Q: How does a small protein grip a long, mostly hydrophobic helical surface with charged residues along its edges? That is the problem posed by this site on a plasmid mobilization protein from Salinibacter ruber.

The target sequence is: MAKKDQQLTVRVSEEEKREIERRAGAAGRSVSRYLAEAGLSDDGQMEEEKRAELMEELGDILEELQAIGTNVNQIAYRLNARKPVPPEAVERAAEAVEQASDVVIEAIEEVA

The starting minibinder is: MSLISEEVKEELEEILEQFKEKVDIMKEMMRRVKNEKIKKMLGKIIDKFENYYEKLKKGVEEDEEEEEEEEEEE

Computed backbone of the complex, before any changes:
């Protein structure tokens, strides 16, 4: 193993320091060893890339929910006003709900 | 008075069941999510689905109540 004669310096908040110290202690490691292993872990890099992709997907889902909300509000308005509800509006709402929920469920499975 | 065909009403009830089922599944799965920022965003999405469920359910229930009152207004 190569000589450990290099140093990294990291600035953290008090809360971050306390949590890092807690995690290192729970793992039975010094803080420096814990950070070095976390930074070198393939899981750490994959987790960051996965988070970025997920946040973008969730943002897209939030925008899609506006369209679903418009459809649902129109259906509810027609019911309350005793107006005919077009069958295609109901079908579009059903399709949009299924699509959006499937994407959300899949996203949750990836991070669970 | 029936401004909704039986087929449309049946489809609406099916959508309500799907809303509830999907929300329950999402809530159960979200309990395993550890990242707090992601969990908060997922919670907002789930809340929107629940809100749409309640709005649609209310609309269906009020339509059924109106049908019963119409029969009594004679």
């Amino acid at each position: 193993m190569a000589k450990k004669d290099q140093q990294l310096t990291v600035r953290v908040s008090e809360e971050e320091k306390r949590e890092i110290e807690r995690r290192a202690g729970a793992a039975g490691r010094s803080v420096s060893r814990y950070l070095a292993e976390a930074g070198l872990s393939d899981d750490g890099q994959m987790e960051e890339e996965k988070r970025a992709e997920l946040m973008e997907e969730l943002g897209d889902i939030l925008e899609e929910l506006q369209a679903i909300g418009t459809n649902v509000n129109q259906i509810a308005y027609r019911l309350n006003a005793r107006k005919p509800v077009p069958p295609e509006a109901v079908e579009r709402a059903a399709e949009a709900v299924e699509q959006a929920s499937d994407v959300v469920i899949e996203a949750i499975e990836e991070v669970a | 008075m029936s401004l909704i065909s039986e087929e449309v009403k049946e489809e609406l009830e099916e959508i309500l069941e799907q809303f509830k089922e999907k929300v329950d599944i999402m809530k159960e799965m979200m309990r395993r999510v550890k990242n707090e920022k992601i969990k908060k965003m997922l919670g907002k999405i789930i809340d929107k689905f629940e809100n749409y469920y309640e709005k649609l359910k209310k609309g269906v229930e009020e339509d059924e109540e109106e049908e019963e009152e119409e029969e009594e207004e004679e």

A: It has to cover the nonpolar surface while keeping the charges paired or in water, and this binder starts by laying two helices along the site. Every structure here, and every gain, loss or neutral effect, is a computational estimate rather than a measurement.

Q: With the starting binder as the template, what does L42→F do?

A: The predicted effect is positive, and the variant becomes the template. On the binder's second helix, leucine touches target L58 and I108. Phenylalanine keeps both and adds L54, V104 and A107, so the larger ring probably fills spare hydrophobic space between the target helices.

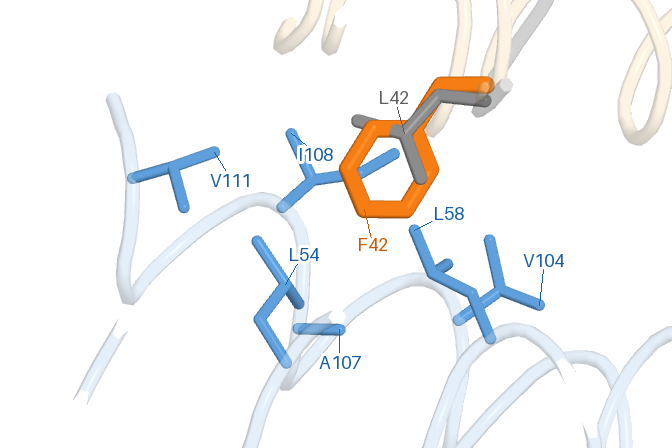
L42→F near target L54, L58, V104, A107 and I108, with the old side chain gray, the new one orange and target residues blue. Dashes in these pictures mark polar contacts in a single prediction; a bond that most other predictions lack is treated as absent in the text.

Q: What about S2→P + E66→L?

A: The predicted effect is neutral, so the template stays. Binder position 2, in the opening loop, has no stable contact either way. Leucine at 66 still lies against target R82 but gives up glutamate's salt bridge, which suggests that this bridge is dispensable.

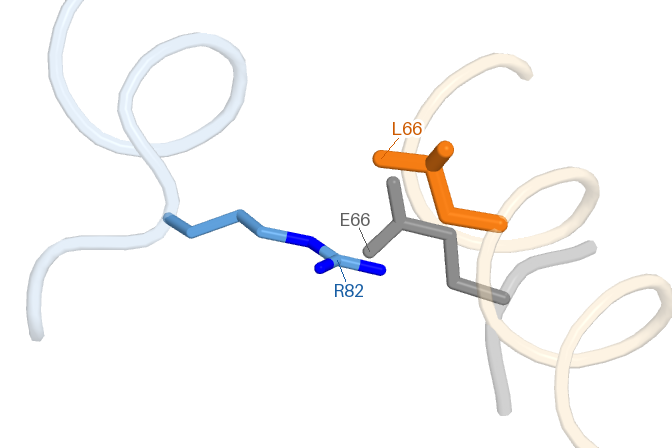
E66→L beside target R82.

Q: How does K22→F + I45→V fare?

A: It is strongly disfavored by the calculation and is dropped. Binder K22 pairs with target D102, while I45 nestles against target I61, L65 and V104. The variant cannot be placed reliably, so the lost charge, the shorter hydrophobic side chain or both could be responsible.

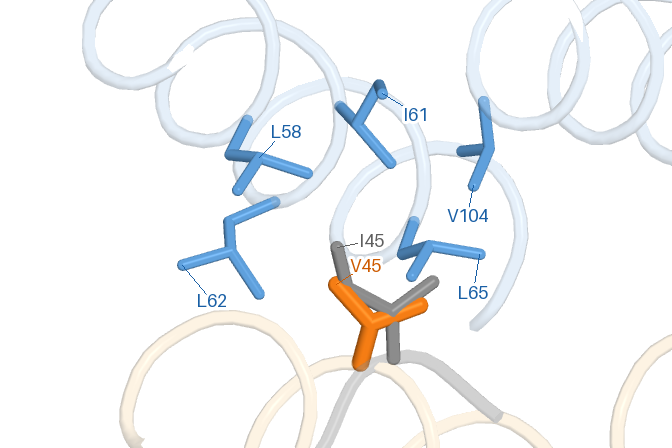
I45→V among target I61, L65 and V104.

Q: And L3→I + N35→D?

A: The calculation favors this pair of loop changes, and both carry forward. Isoleucine keeps leucine's contact with target R82 and adds K83. Aspartate forms a salt bridge with target R51, where asparagine has no lasting partner. Either the packing or the charge pairing could supply the gain.

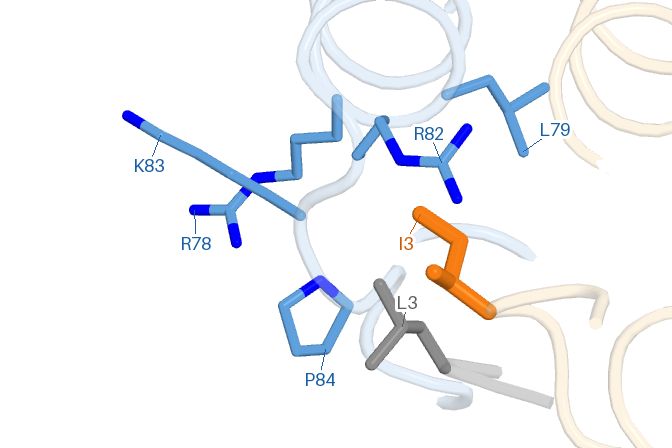
L3→I near target L79, R82 and K83.

Q: What happens with I15→L + G59→K?

A: The predicted effect is positive, making this the new template. On the first helix, isoleucine touches target A94, whereas leucine also reaches V90 and A93. On the second, glycine only grazes target L79 and N80, while lysine rests against A76. Both new residues also suit helices better, though their contributions cannot be separated.

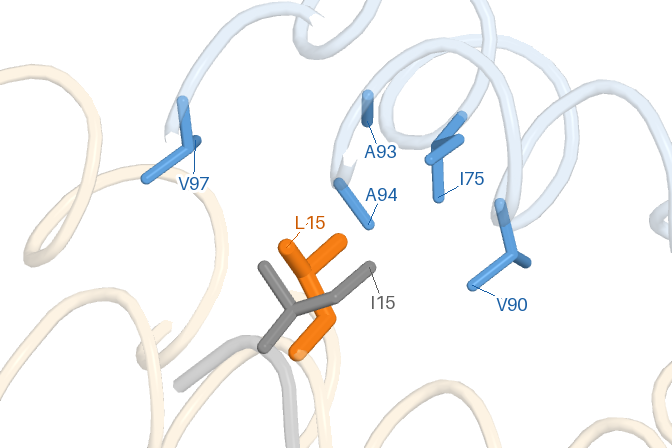
I15→L near target V90, A93 and A94.

Q: What does E11→L do?

A: Its predicted effect is negative, so glutamate stays. Binder E11 touches target V90 and sits near the like charge of E91. Leucine removes that apparent repulsion and adds contact with target P87, so the contacts do not explain the loss. Perhaps this position is exposed enough to prefer a polar residue.

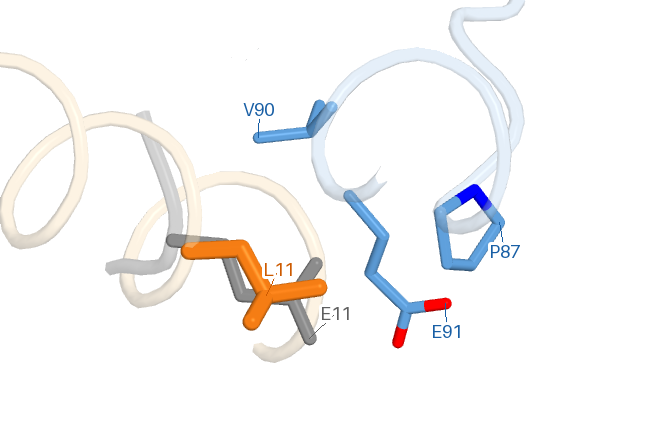
E11→L beside target P87, V90 and E91.

Q: How about M41→I + K55→Y?

A: This variant is favored by the calculation and becomes the template. Binder position 41 shifts from target L54 and M55 to L58. Tyrosine trades lysine's hydrogen bond to target N73 for packing against V72 and A76. A ring may cover that nonpolar patch well, but neither change is tested alone.

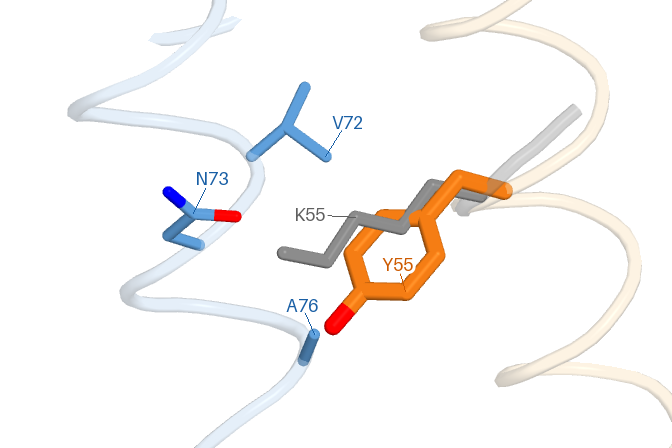
K55→Y near target V72, N73 and A76.

Q: What comes of L12→F + Y52→S?

A: The predicted effect is strongly negative, and the template stands. Phenylalanine keeps leucine's contacts with target I75 and V90 and adds V85. Tyrosine, however, covers target I68 and G69, while serine hardly reaches the surface. Uncovering the hollow at that glycine is a plausible cost, though crowding at binder position 12 may contribute.

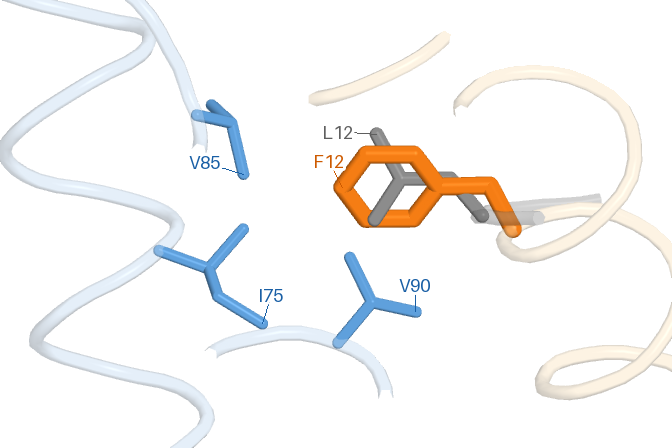
L12→F among target I75, V85 and V90.

Q: And V8→F + K59→L + E70→W?

A: The calculation strongly disfavors it, so none is kept. In the template, V8 sits against target V85 and P87, K59 hydrogen-bonds to target N80, and E70 pairs with target R82. The variant has no dependable bound structure, leaving added bulk and lost polar partners as possibilities only.

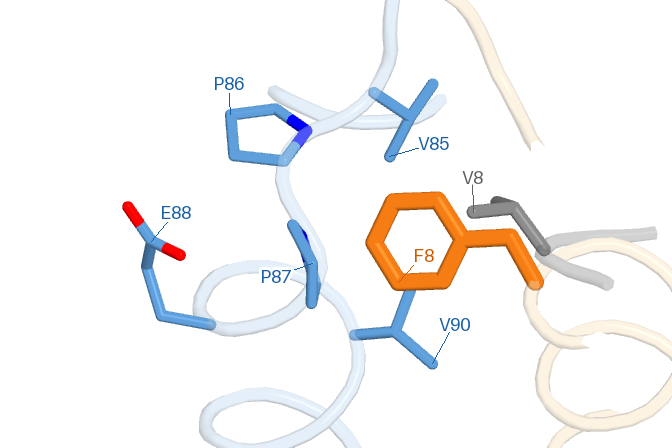
V8→F near target V85, P87 and V90.

Q: What about I3→F + V8→I + F19→P?

A: The predicted effect is large and negative, and the variant is discarded. Template I3 has no persistent contact at this stage, V8 meets target V85 and P87, and F19 meets target I68 and V97. The new contacts are uncertain. Proline removes a ring and tends to break helices, making it the likeliest suspect.

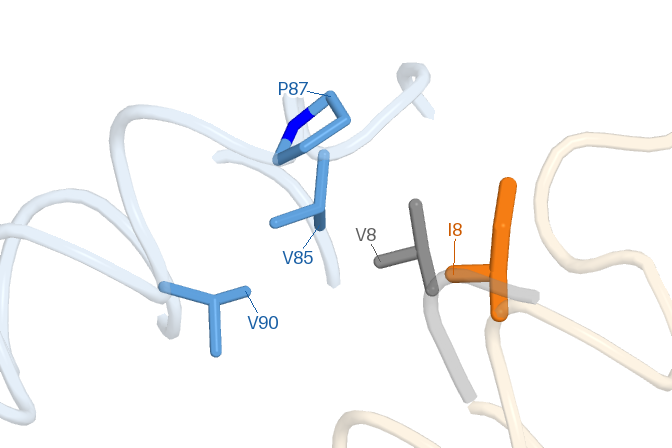
V8→I near target V85, P87 and V90, with the variant overlaid on the earlier design's pose.

Q: What does E70→D do?

A: The prediction is essentially unchanged, and E70 stays. The shorter aspartate loses the salt bridge to target R82, and binder D63 loses its own as well. These charge pairs apparently add little, perhaps because water competes for them.

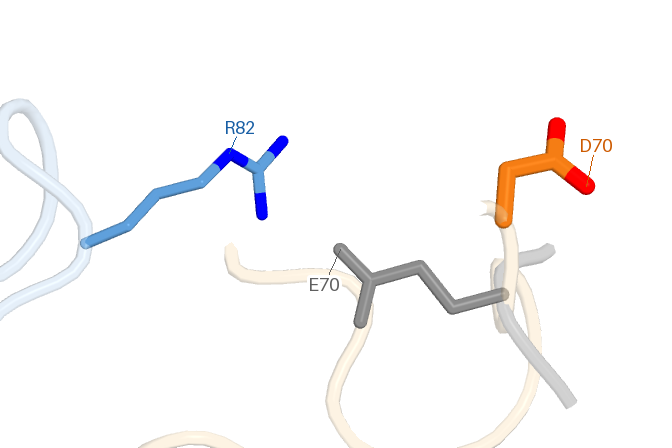
E70→D beside target R82.

Q: How does M29→Q + R32→M fare?

A: It is disfavored by the calculation and set aside. Binder M29 lies across target I105, I108 and E109. Glutamine keeps I105 and hydrogen-bonds to E109 but leaves I108, while binder position 32 only brushes target A112 either way. The hydrogen bond may not repay the lost hydrophobic cover.

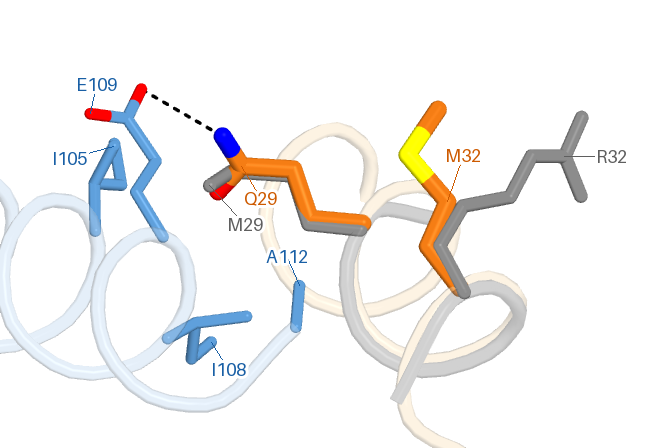
M29→Q + R32→M near target I105, I108, E109 and A112.

Q: And M30→V?

A: The calculation shows no clear preference, so methionine remains. Valine largely withdraws from target I108, but binder V33, I38 and F42 pick up target V111, L54 and V104, respectively, which may compensate.

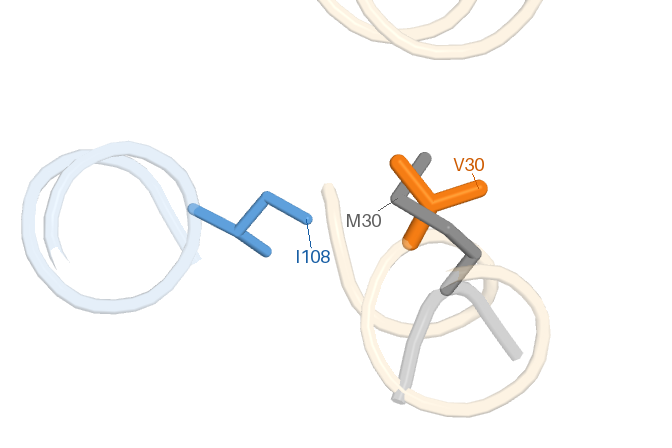
M30→V beside target I108.

Q: What happens with L12→M + Y52→V?

A: The predicted effect is strongly negative, and neither is kept. Methionine holds target V90 but loses I75, and valine touches target V72 instead of I68 and G69. Both variants that shrink binder Y52 fare badly, suggesting that its ring matters, although both also replace L12.

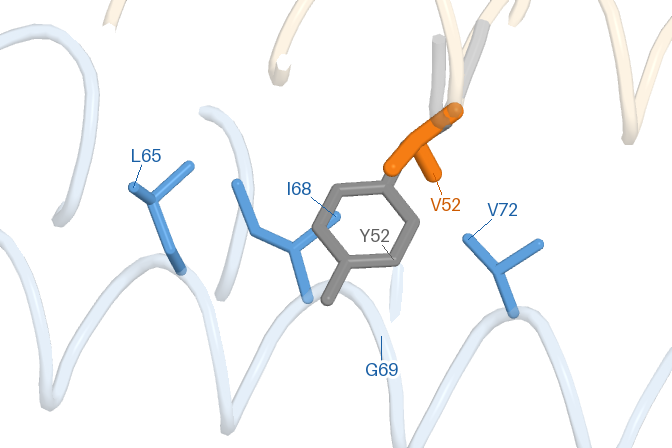
Y52→V near target L65, I68, G69 and V72.

Q: What about E11→V + E67→Q?

A: This pair is strongly disfavored, leaving the template as it is. Valine turns a glancing contact with target V90 into packing, while glutamine loses a faint one with target R82. Binder D63 also loses its bridge to R82, but that happens harmlessly with E70→D. These shifts hardly explain so large a drop, though a hydrophobic residue at binder position 11 again accompanies a loss.

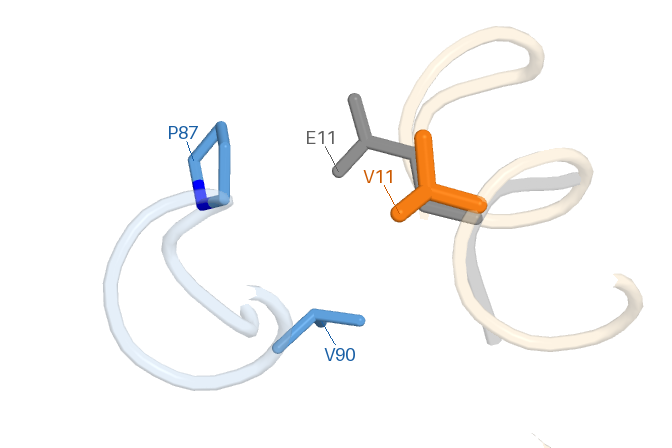
E11→V beside target P87 and V90.

Q: How does E7→R + F19→W + E66→Q fare?

A: The predicted effect is positive, and all three join the template. Arginine reaches target P87, where glutamate has no regular contact. Tryptophan keeps phenylalanine's contacts with target I68 and V97 and adds V72. Glutamine replaces the salt bridge to target R82 with a hydrogen bond. Fuller packing between the target helices may help, but no single change can be credited.

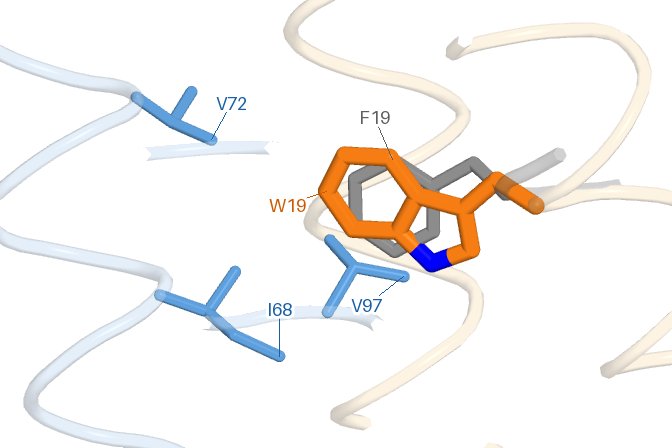
F19→W among target I68, V72 and V97.

Q: Which design comes out best overall?

A: That latest variant, which the calculation strongly favors over the start and models with a confident interface. It carries L3→I + E7→R + I15→L + F19→W + N35→D + M41→I + L42→F + K55→Y + G59→K + E66→Q.

Its sequence is: MSIISERVKEELEELLEQWKEKVDIMKEMMRRVKDEKIKKIFGKIIDKFENYYEYLKKKVEEDEEQEEEEEEEE

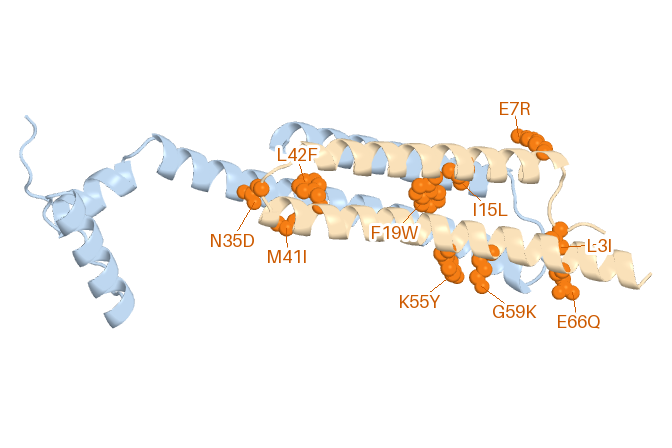
The final complex, with the target pale blue, the binder pale orange and side chains that differ from the start as orange spheres.

Q: What does this target want from a binder?

A: The predictions favor a continuous hydrophobic face, with rings where there is room. Binder F42 meets target L54, A107 and I108, W19 and F49 meet target I68 and V97, and Y52 and Y55 cover the target helix from I68 to A76. Only F42 shows a gain as a lone change. Aliphatic side chains at binder positions 8, 12, 15, 26, 29 and 45 complete that face.

At the edges, the favored design keeps polar residues: binder E11, K22 by target E98, and K59 by target N80. Individual salt bridges to target R82 seem optional. The predictions argue against a hydrophobic residue at binder position 11. Less directly, since the changes come in combination, they also discourage shrinking Y52 or I45, enlarging V8, making M29 polar, replacing those lysines with hydrophobic residues, or putting proline inside an interface helix.